The target was an SMI1/KNR4 family protein from Bacteroidota. Its binding site spanned strands, loops and a helical stretch, mixing hydrophobic patches with exposed charges.

Target sequence: MKIQTIEKGIRESYKIVEEQFGIELPKDYRNFLDLYNGAVIDNGYFYVEDLDEYITMHSFYGVNTDVRSHNIIFKNEEFIDDIPEKSILIGRDQGGGWLLLINDGENDGIWYYDHSYFFEQSSDEENTYFICETFTEFLEMLENTKLPEG

Starting minibinder, 65 residues: MKSIESAIKYIKRFPNALLGDIVIDIAEDFVGYTKEEALELLNKYKDSFKDFVNEVAYLIEKKNQ

Backbone model:
């Protein structure tokens, strides 16, 4: 897996996100956001057990990116009415699925959001699928997951 | 302008990460196209995404001359 920083890291940029949306981000994600400030992922894959799908990661959003497609504030404001309360959009896959981070004390983790109902199982009531418990675990999954052959 | 130069720099830095919706956003923000105009341009170059990207980059540079 290769990670390419989109914008120069800005110390404590995670606070901008926390203040804008009234949330508390977990420490491992705070550190990543401040260090990479948006990242394009090359050859990173993750598995969603409840979908039985291997998914190709595209990118993580950053703060104040010049290209708005990667701007975490813009993306979350655009879709604030579509995503679960106290969640934050942190990235996307290659197809248009979203990565959500939840840190509400009840459903903590990294979740896959199929907002377009691309997968047959998805509905208005069930379109968000648990991936793993922490952002660090998600990065490890991206590095270690291999696409199945044939 | 800084943002215009940033769009060209982004296209050059991440050629393999360019997706249709990302380039549409760039056309809207840096060329000044409507969503519909940007989609029409994408359809005009439906046989070559590379040609679509190159046209958007050209239009950005032309607008600033």
């Amino acid at each position: 897996m290769k990670i390419q920083t989109i914008e120069k890291g800005i110390r404590e940029s995670y606070k901008i996100v926390e203040e804008q949306f009234g949330i508390e981000l977990p420490k491992d994600y705070r550190n990543f956001l401040d260090l990479y400030n948006g990242a394009v992922i090359d050859n990173g894959y993750f598995y969603v057990e409840d979908l039985d799908e291997y998914i190709t990661m595209h990118s993580f959003y950053g703060v104040n990116t010049d290209v708005r497609s990667h701007n975490i504030i813009f993306k979350n404001e655009e879709f604030i009415d579509d995503i679960p309360e106290k969640s934050i959009l942190i990235g996307r896959d290659q197809g248009g699925g979203w990565l959500l981070l939840i840190n509400d004390g009840e459903n903590d983790g990294i979740w896959y959001y199929d907002h377009s109902y691309f997968f047959e199982q998805s509905s208005d009531e069930e379109n968000t699928y648990f991936i793993c418990e922490t952002f660090t675990e998600f990065l490890e999954m991206l590095e270690n997951t291999k696409l199945p052959e044939g | 302008m800084k943002s215009i130069e940033s769009a060209i720099k982004y296209i050059k830095r991440f050629p393999n990460a360019l997706l249709g919706d990302i380039v549409i956003d760039i056309a809207e923000d840096f060329v000044g196209y409507t969503k519909e105009e940007a989609l029409e341009l994408l359809n005009k170059y439906k046989d070559s995404f590379k040609d679509f990207v190159n046209e958007v980059a050209y239009l950005i540079e032309k607008k600033n001359q």

On the target, Ile6, Val40 and Val67 offered nonpolar surface alongside His58 and His70, while Asp66, Arg68 and Arg92 supplied charge. The binder met them mainly with its first two helices and the connecting loop. All structures and binding outcomes here came from computation, not experiment. Substitutions always refer to the binder, and the baseline means the best design at the time.

## Design 1: S3N, L19D

Binder Ser3 had no stable target contact, while Leu19, in the connecting loop, rested against target His58. The pair came out ahead in the prediction and became the baseline. Asn3 only grazed target Asp66, and Asp19 took over a salt bridge to target Arg92 from binder Asp21. Position 19 may have been the better place from which to reach that arginine, though neither substitution was tested alone.

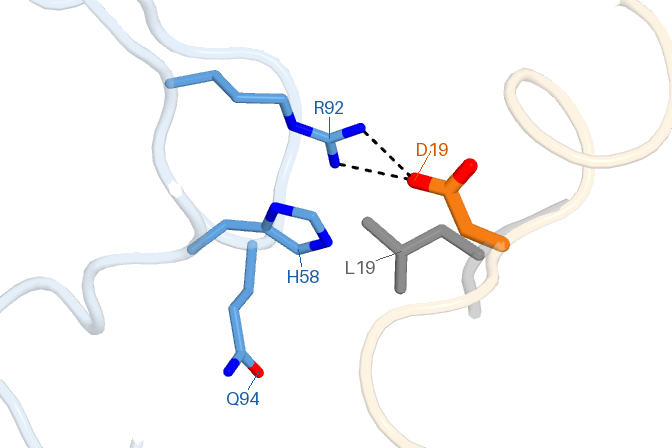
L19D beside target His58, Arg92 and Gln94, with the old side chain gray, the new one orange and target residues blue. In every panel, a dashed line is a polar contact in that particular model; the description keeps to bonds found in a majority of the models.

## Design 2: I22Y, E28Q

In the binder's second helix, Ile22 lay against target Ser69 and Glu28 paired with target Arg68. The calculation strongly disfavored the design and could not place it reliably. A bulky ring may have crowded the interface, while glutamine gave up a charge suited to arginine.

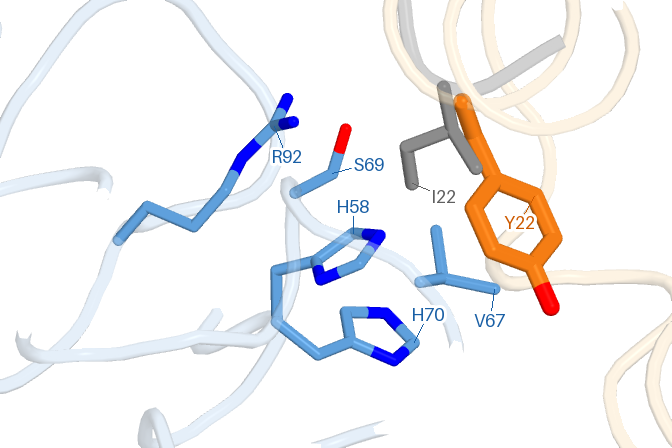
I22Y among target His58, Val67, Ser69, His70 and Arg92.

## Design 3: S6K, D21E

Binder Ser6 hydrogen-bonded to target Asp66, and Asp21 now just brushed target Ser69. These substitutions were predicted to weaken binding and were dropped. Lys6 formed a salt bridge with target Asp66, as did Glu21 with target Lys75 and Arg92, but binder Tyr10 lost contact with target Ile6. The added charge pairs apparently did not make up for a poorer fit.

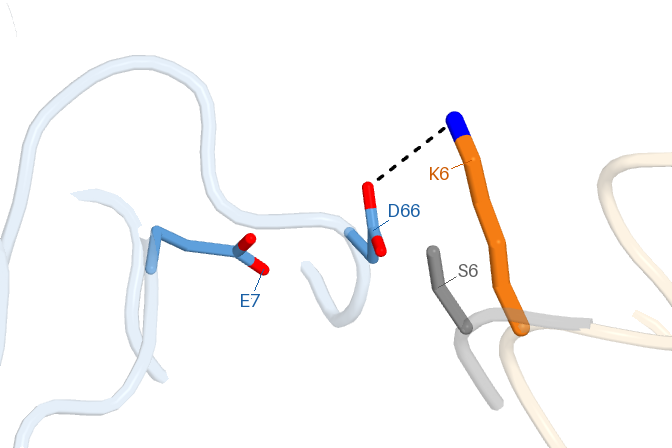
S6K near target Glu7 and Asp66.

## Design 4: N3L, S6D, D21E

Binder Asn3 skimmed target Asp66, Ser6 bonded to it, and Asp21 lightly touched target Ser69. The design fell far behind in the prediction. Glu21 again reached target Lys75 and Arg92, Leu3 found no lasting partner, and binder Tyr10 again left target Ile6. Asp6 put a negative charge against target Asp66, making repulsion a likely contributor.

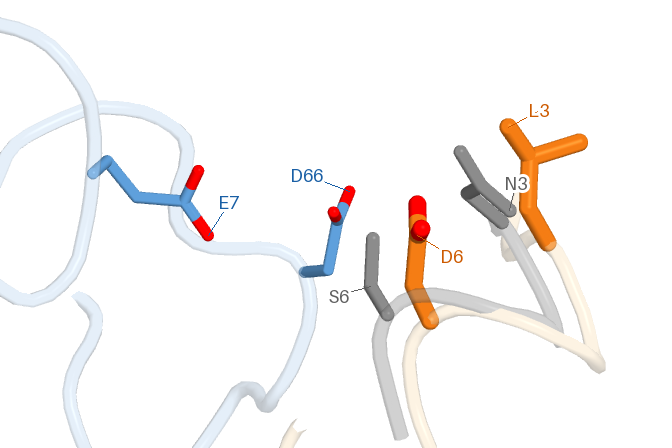
S6D and N3L with target Glu7 and Asp66.

## Design 5: F14L, E28L, F30D

Binder Phe14 nestled against target Gln4, Ile6 and Val40, Glu28 paired with target Arg68, and Phe30 grazed target Asp66. The modelled interface deteriorated sharply, leaving no dependable binding arrangement. Reduced hydrophobic coverage, a lost salt bridge and a new acid near target Asp66 were all plausible causes.

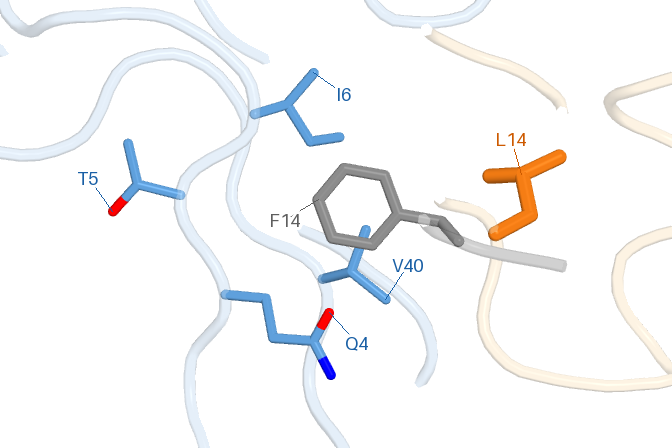
F14L against target Gln4, Thr5, Ile6 and Val40.

## Design 6: S6K, V23A

Binder Ser6 held its hydrogen bond to target Asp66, whereas Val23 made no sustained contact with the target. By the score, the result was far inferior. Lys6 paired with target Asp66, binder Tyr10 lost target Ile6, and binder Lys35 moved clear of the like-charged target Arg68. Beyond any cost of the lysine, shrinking Val23 may have loosened the binder's own packing.

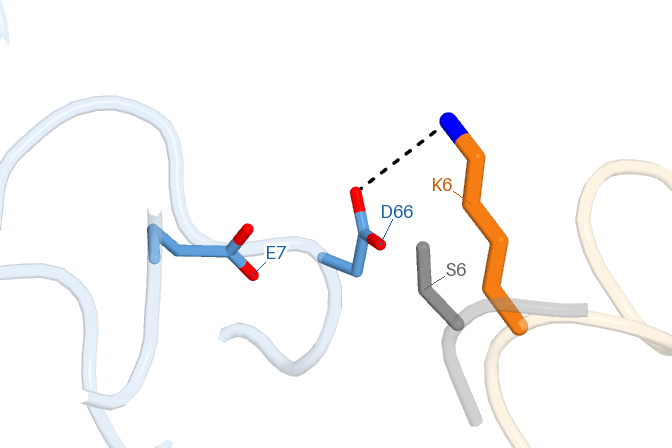
S6K beside target Glu7 and Asp66.

## Design 7: S6K, E61K

Binder Ser6, the partner of target Asp66, was changed along with Glu61, which lay off the interface in the fourth helix. Predicted binding weakened greatly, so design 1 remained the baseline. Contacts shifted as in design 6, casting suspicion on the shared lysine, although they did not explain why this pair fared worse than design 3.

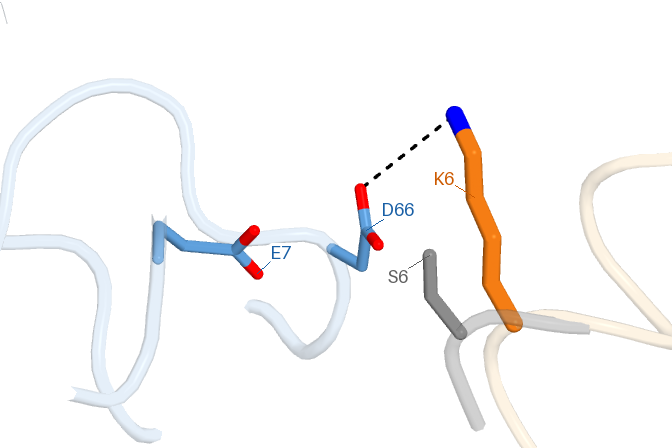
S6K shown with target Glu7 and Asp66.

## Design 8: R13P, D25N, D29S

Binder Arg13 hydrogen-bonded to the target backbone at Thr5 and Ile6. Asp25 and Asp29 formed salt bridges with target Arg68, and Asp25 also bonded to target Ser69. The combination was heavily disfavored by the calculation, and its placement was uncertain. Neutralizing the acids probably removed attraction to the arginine, and proline may have distorted the end of the first helix.

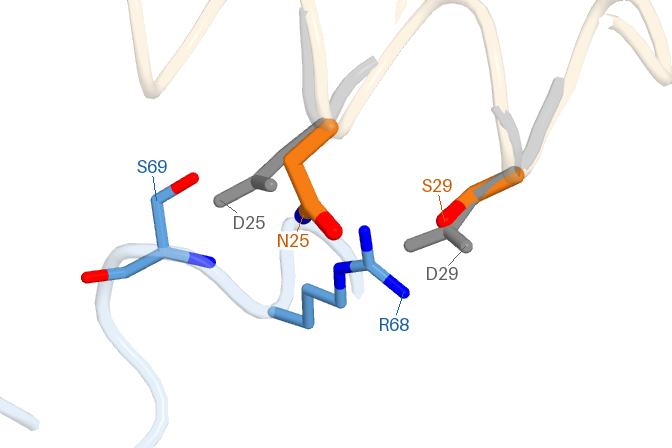
D25N and D29S near target Arg68 and Ser69, with the variant laid onto the earlier design's pose.

## Design 9: I4V, R13K, A17Y

Binder Ile4 had no persistent target partner, and Arg13 bonded to the backbone of target Thr5 and Ile6. Ala17 touched target Val40 and bonded through its own backbone to target His58. The modelled interface improved, and all three substitutions were carried forward.

Tyr17 kept alanine's contacts, added packing against target Ile41 and His58, and hydrogen-bonded to target Asp42 and the Ile41 backbone. Val4 stayed off the interface, and Lys13 only brushed target Gln4 and Thr5. Binder Phe30 replaced Tyr10 against target Val67. The tyrosine, filling space that alanine could not, was the likeliest contributor, but its effect was not isolated.

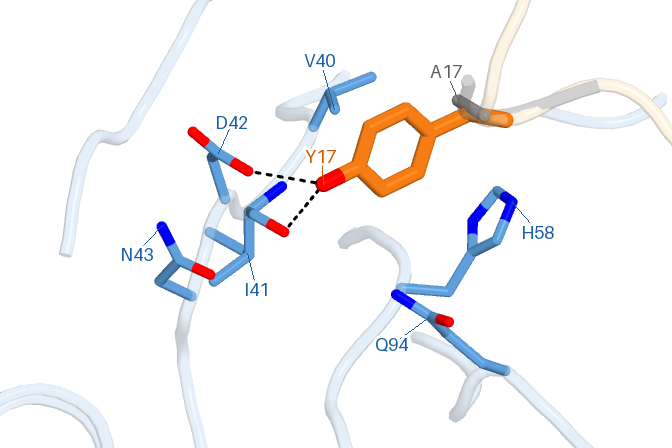
A17Y among target Val40, Ile41, Asp42 and His58.

## Design 10: S6L, F30L

Binder Ser6 bonded to target Asp66, while Phe30 now leaned on target Asp66 and Val67. This pair came out far behind in the prediction, without a trustworthy docked position. Leucine at position 6 had no hydroxyl to offer the carboxylate, and at position 30 it may have filled the ring's space poorly.

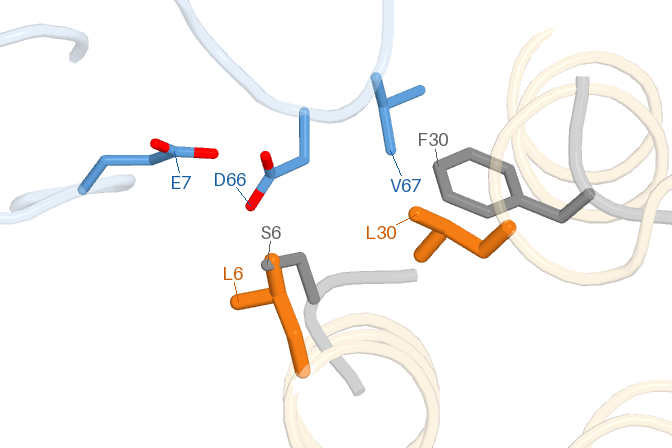
S6L and F30L with target Glu7, Asp66 and Val67.

## Design 11: N3E, Y10W

Binder Asn3 scarcely reached target Asp66. Tyr10 sat against target Ile6 and His70, hydrogen-bonding to the latter. The design proved much inferior by the score. Trp10 spread over target Ile6, Val40, Val67 and His70, Glu3 made a backbone hydrogen bond to target Asp66, and binder Lys9 paired with target Glu7. However, the bond to His70 disappeared, as did binder Tyr17's bond to target Ile41 and the packing of binder Ile22 and Phe30 against target Ser69 and Val67, respectively. The larger ring may have gained its contacts by displacing others.

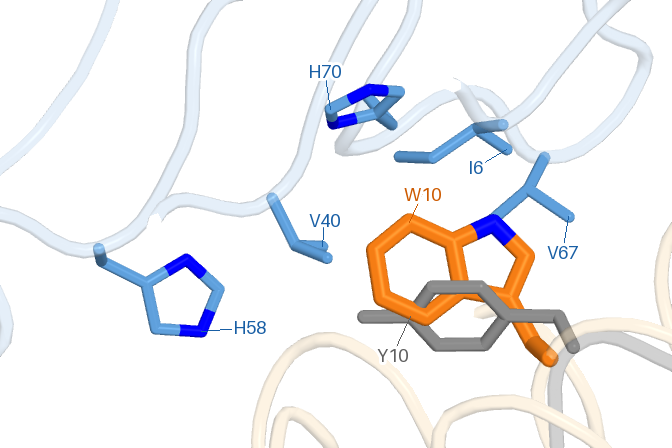
Y10W among target Ile6, Val40, His58, Val67 and His70.

## Design 12: S6D, Y17N

Binder Ser6 engaged target Asp66, and Tyr17 spanned target Val40, Ile41, Asp42 and His58. Replacing them was predicted to weaken binding severely, and no credible complex emerged. Charge repulsion at position 6 and lost aromatic packing at position 17 could each have contributed.

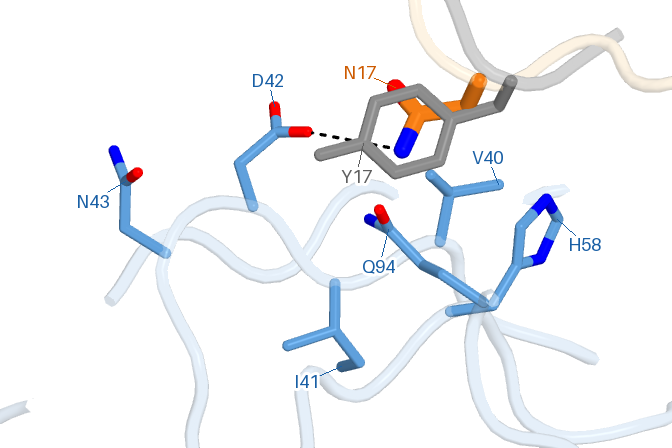
Y17N beside target Val40, Ile41, Asp42 and His58.

## Design 13: A7V, K12E

In the binder's first helix, Ala7 grazed target Val67 and Lys12 had no regular target contact. The calculation favored this design, which became the baseline. Val7 only lightly touched target Asp66 and Val67, and Glu12 remained unengaged. Binder Tyr10 regained target Val67 and Lys13 bonded to the target Thr5 backbone, while Tyr17 lost its bond to target Ile41 and Phe30 eased away from target Asp66 and Val67. The helix may have settled differently, but these mixed changes gave no clear explanation.

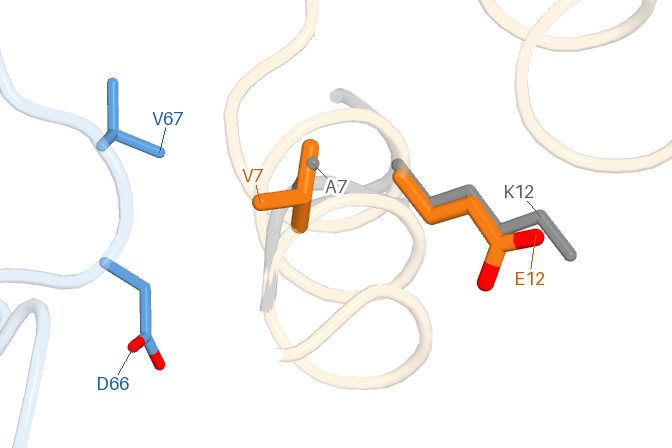
A7V and K12E with target Asp66 and Val67.

## Design 14: S6K, D21E

Binder Ser6 still bonded to target Asp66, and Asp21 still skimmed target Ser69. On this baseline, the pair came out behind in the prediction. Glu21 formed salt bridges with target Lys75 and Arg92, but Lys6 merely lay against target Asp66. As in design 3, a long side chain seemed a poor replacement for serine.

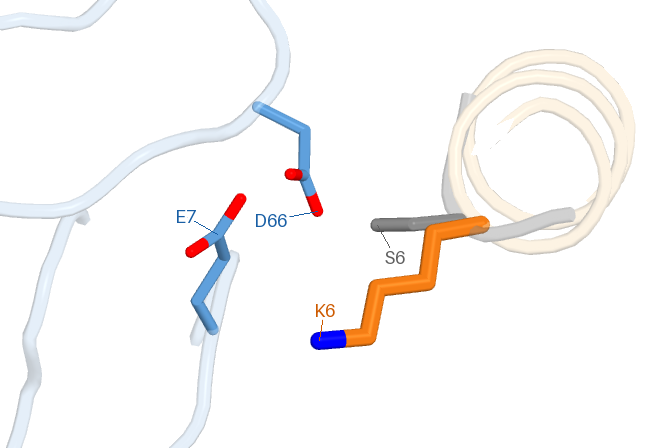
S6K next to target Glu7 and Asp66.

## Design 15: Y10W, D19H, E28Y

Binder Tyr10 contacted target Ile6, Val67 and His70, while Asp19 and Glu28 paired with target Arg92 and Arg68, respectively. A large deterioration of the modelled interface followed, with the binder's position unresolved. Removing acidic partners from both arginines probably compounded any crowding by tryptophan.

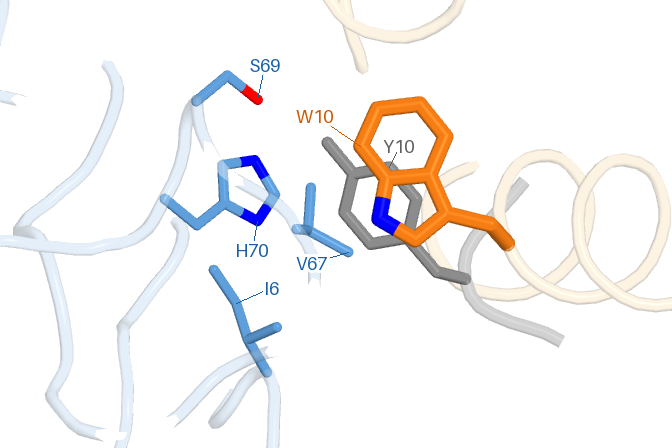
Y10W near target Ile6, Val67, Ser69 and His70.

## Design 16: K13A, F30N

Binder Lys13 bonded to the target Thr5 backbone, and Phe30 made marginal contact with target Asp66. The design was far inferior by the score and could not be positioned with confidence. Alanine lacked lysine's side-chain donor, and a polar residue at position 30 may have disturbed the binder's hydrophobic packing.

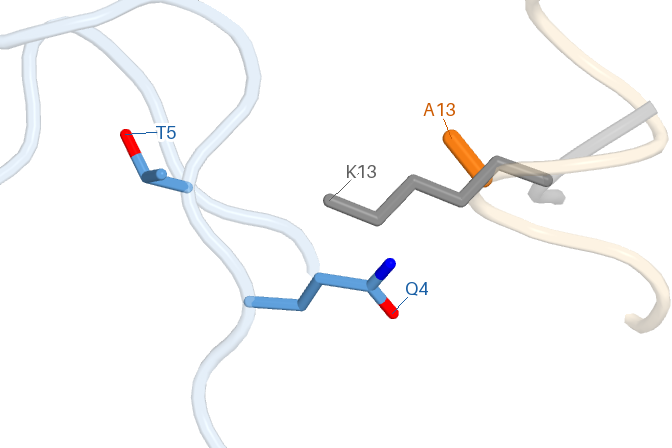
K13A beside target Gln4 and Thr5.

## Design 17: Y10F, F14L, D25N

Binder Tyr10 hydrogen-bonded to target His70, Phe14 covered target Gln4, Ile6 and Val40, and Asp25 engaged target Arg68 and Ser69. The calculation strongly disfavored the trio and gave no reliable geometry, so the baseline stood. Though individually conservative, the substitutions removed a hydroxyl, an aromatic ring and a charge, any of which may have mattered.

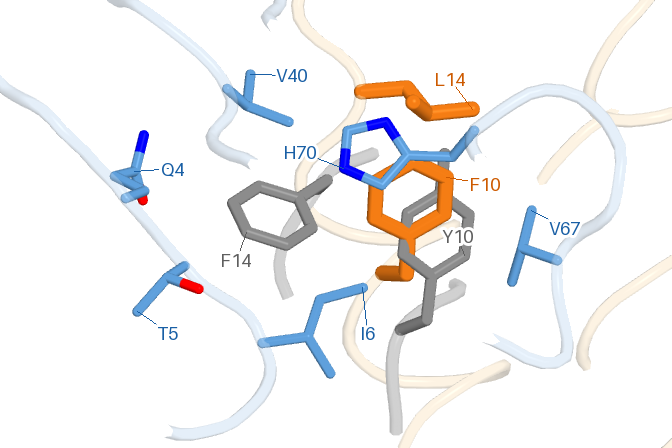
Y10F and F14L among target Gln4, Ile6, Val40, Val67 and His70.

## The resulting binder and the target's preferences

Design 13 was the best overall, far ahead of the start in the prediction and with a confidently modelled interface. It carried S3N, I4V, A7V, K12E, R13K, A17Y and L19D.

Final sequence: MKNVESVIKYIEKFPNYLDGDIVIDIAEDFVGYTKEEALELLNKYKDSFKDFVNEVAYLIEKKNQ

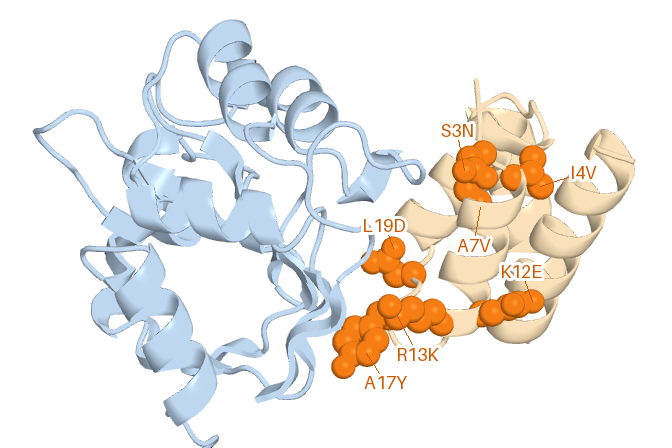
The final complex, with the target pale blue, the binder pale orange and side chains differing from the start as orange spheres.

Because substitutions came in groups, preferences at single positions remained inferences. The predictions favored an aromatic center on the binder: Tyr10 against target Ile6, Val67 and His70, Phe14 over target Gln4, Ile6 and Val40, and Tyr17 reaching target Val40, Asp42 and His58. They also favored acids facing the target's arginines, with binder Asp19 opposite Arg92 and binder Asp25, Glu28 and Asp29 around Arg68. A small hydrogen-bond donor, binder Ser6, suited target Asp66, and a long one at position 13 reached the target Thr5 backbone. Binder Ile22 and Ile26 supplied aliphatic packing against target Ser69 and Val67.

The predictions disfavored designs with lysine, aspartate or leucine at binder position 6, bulkier residues at 10 or 22, no ring at 14, 17 or 30, or fewer acids facing the arginines. Extra salt bridges were no assurance of stronger predicted binding when they came at the expense of an existing close fit.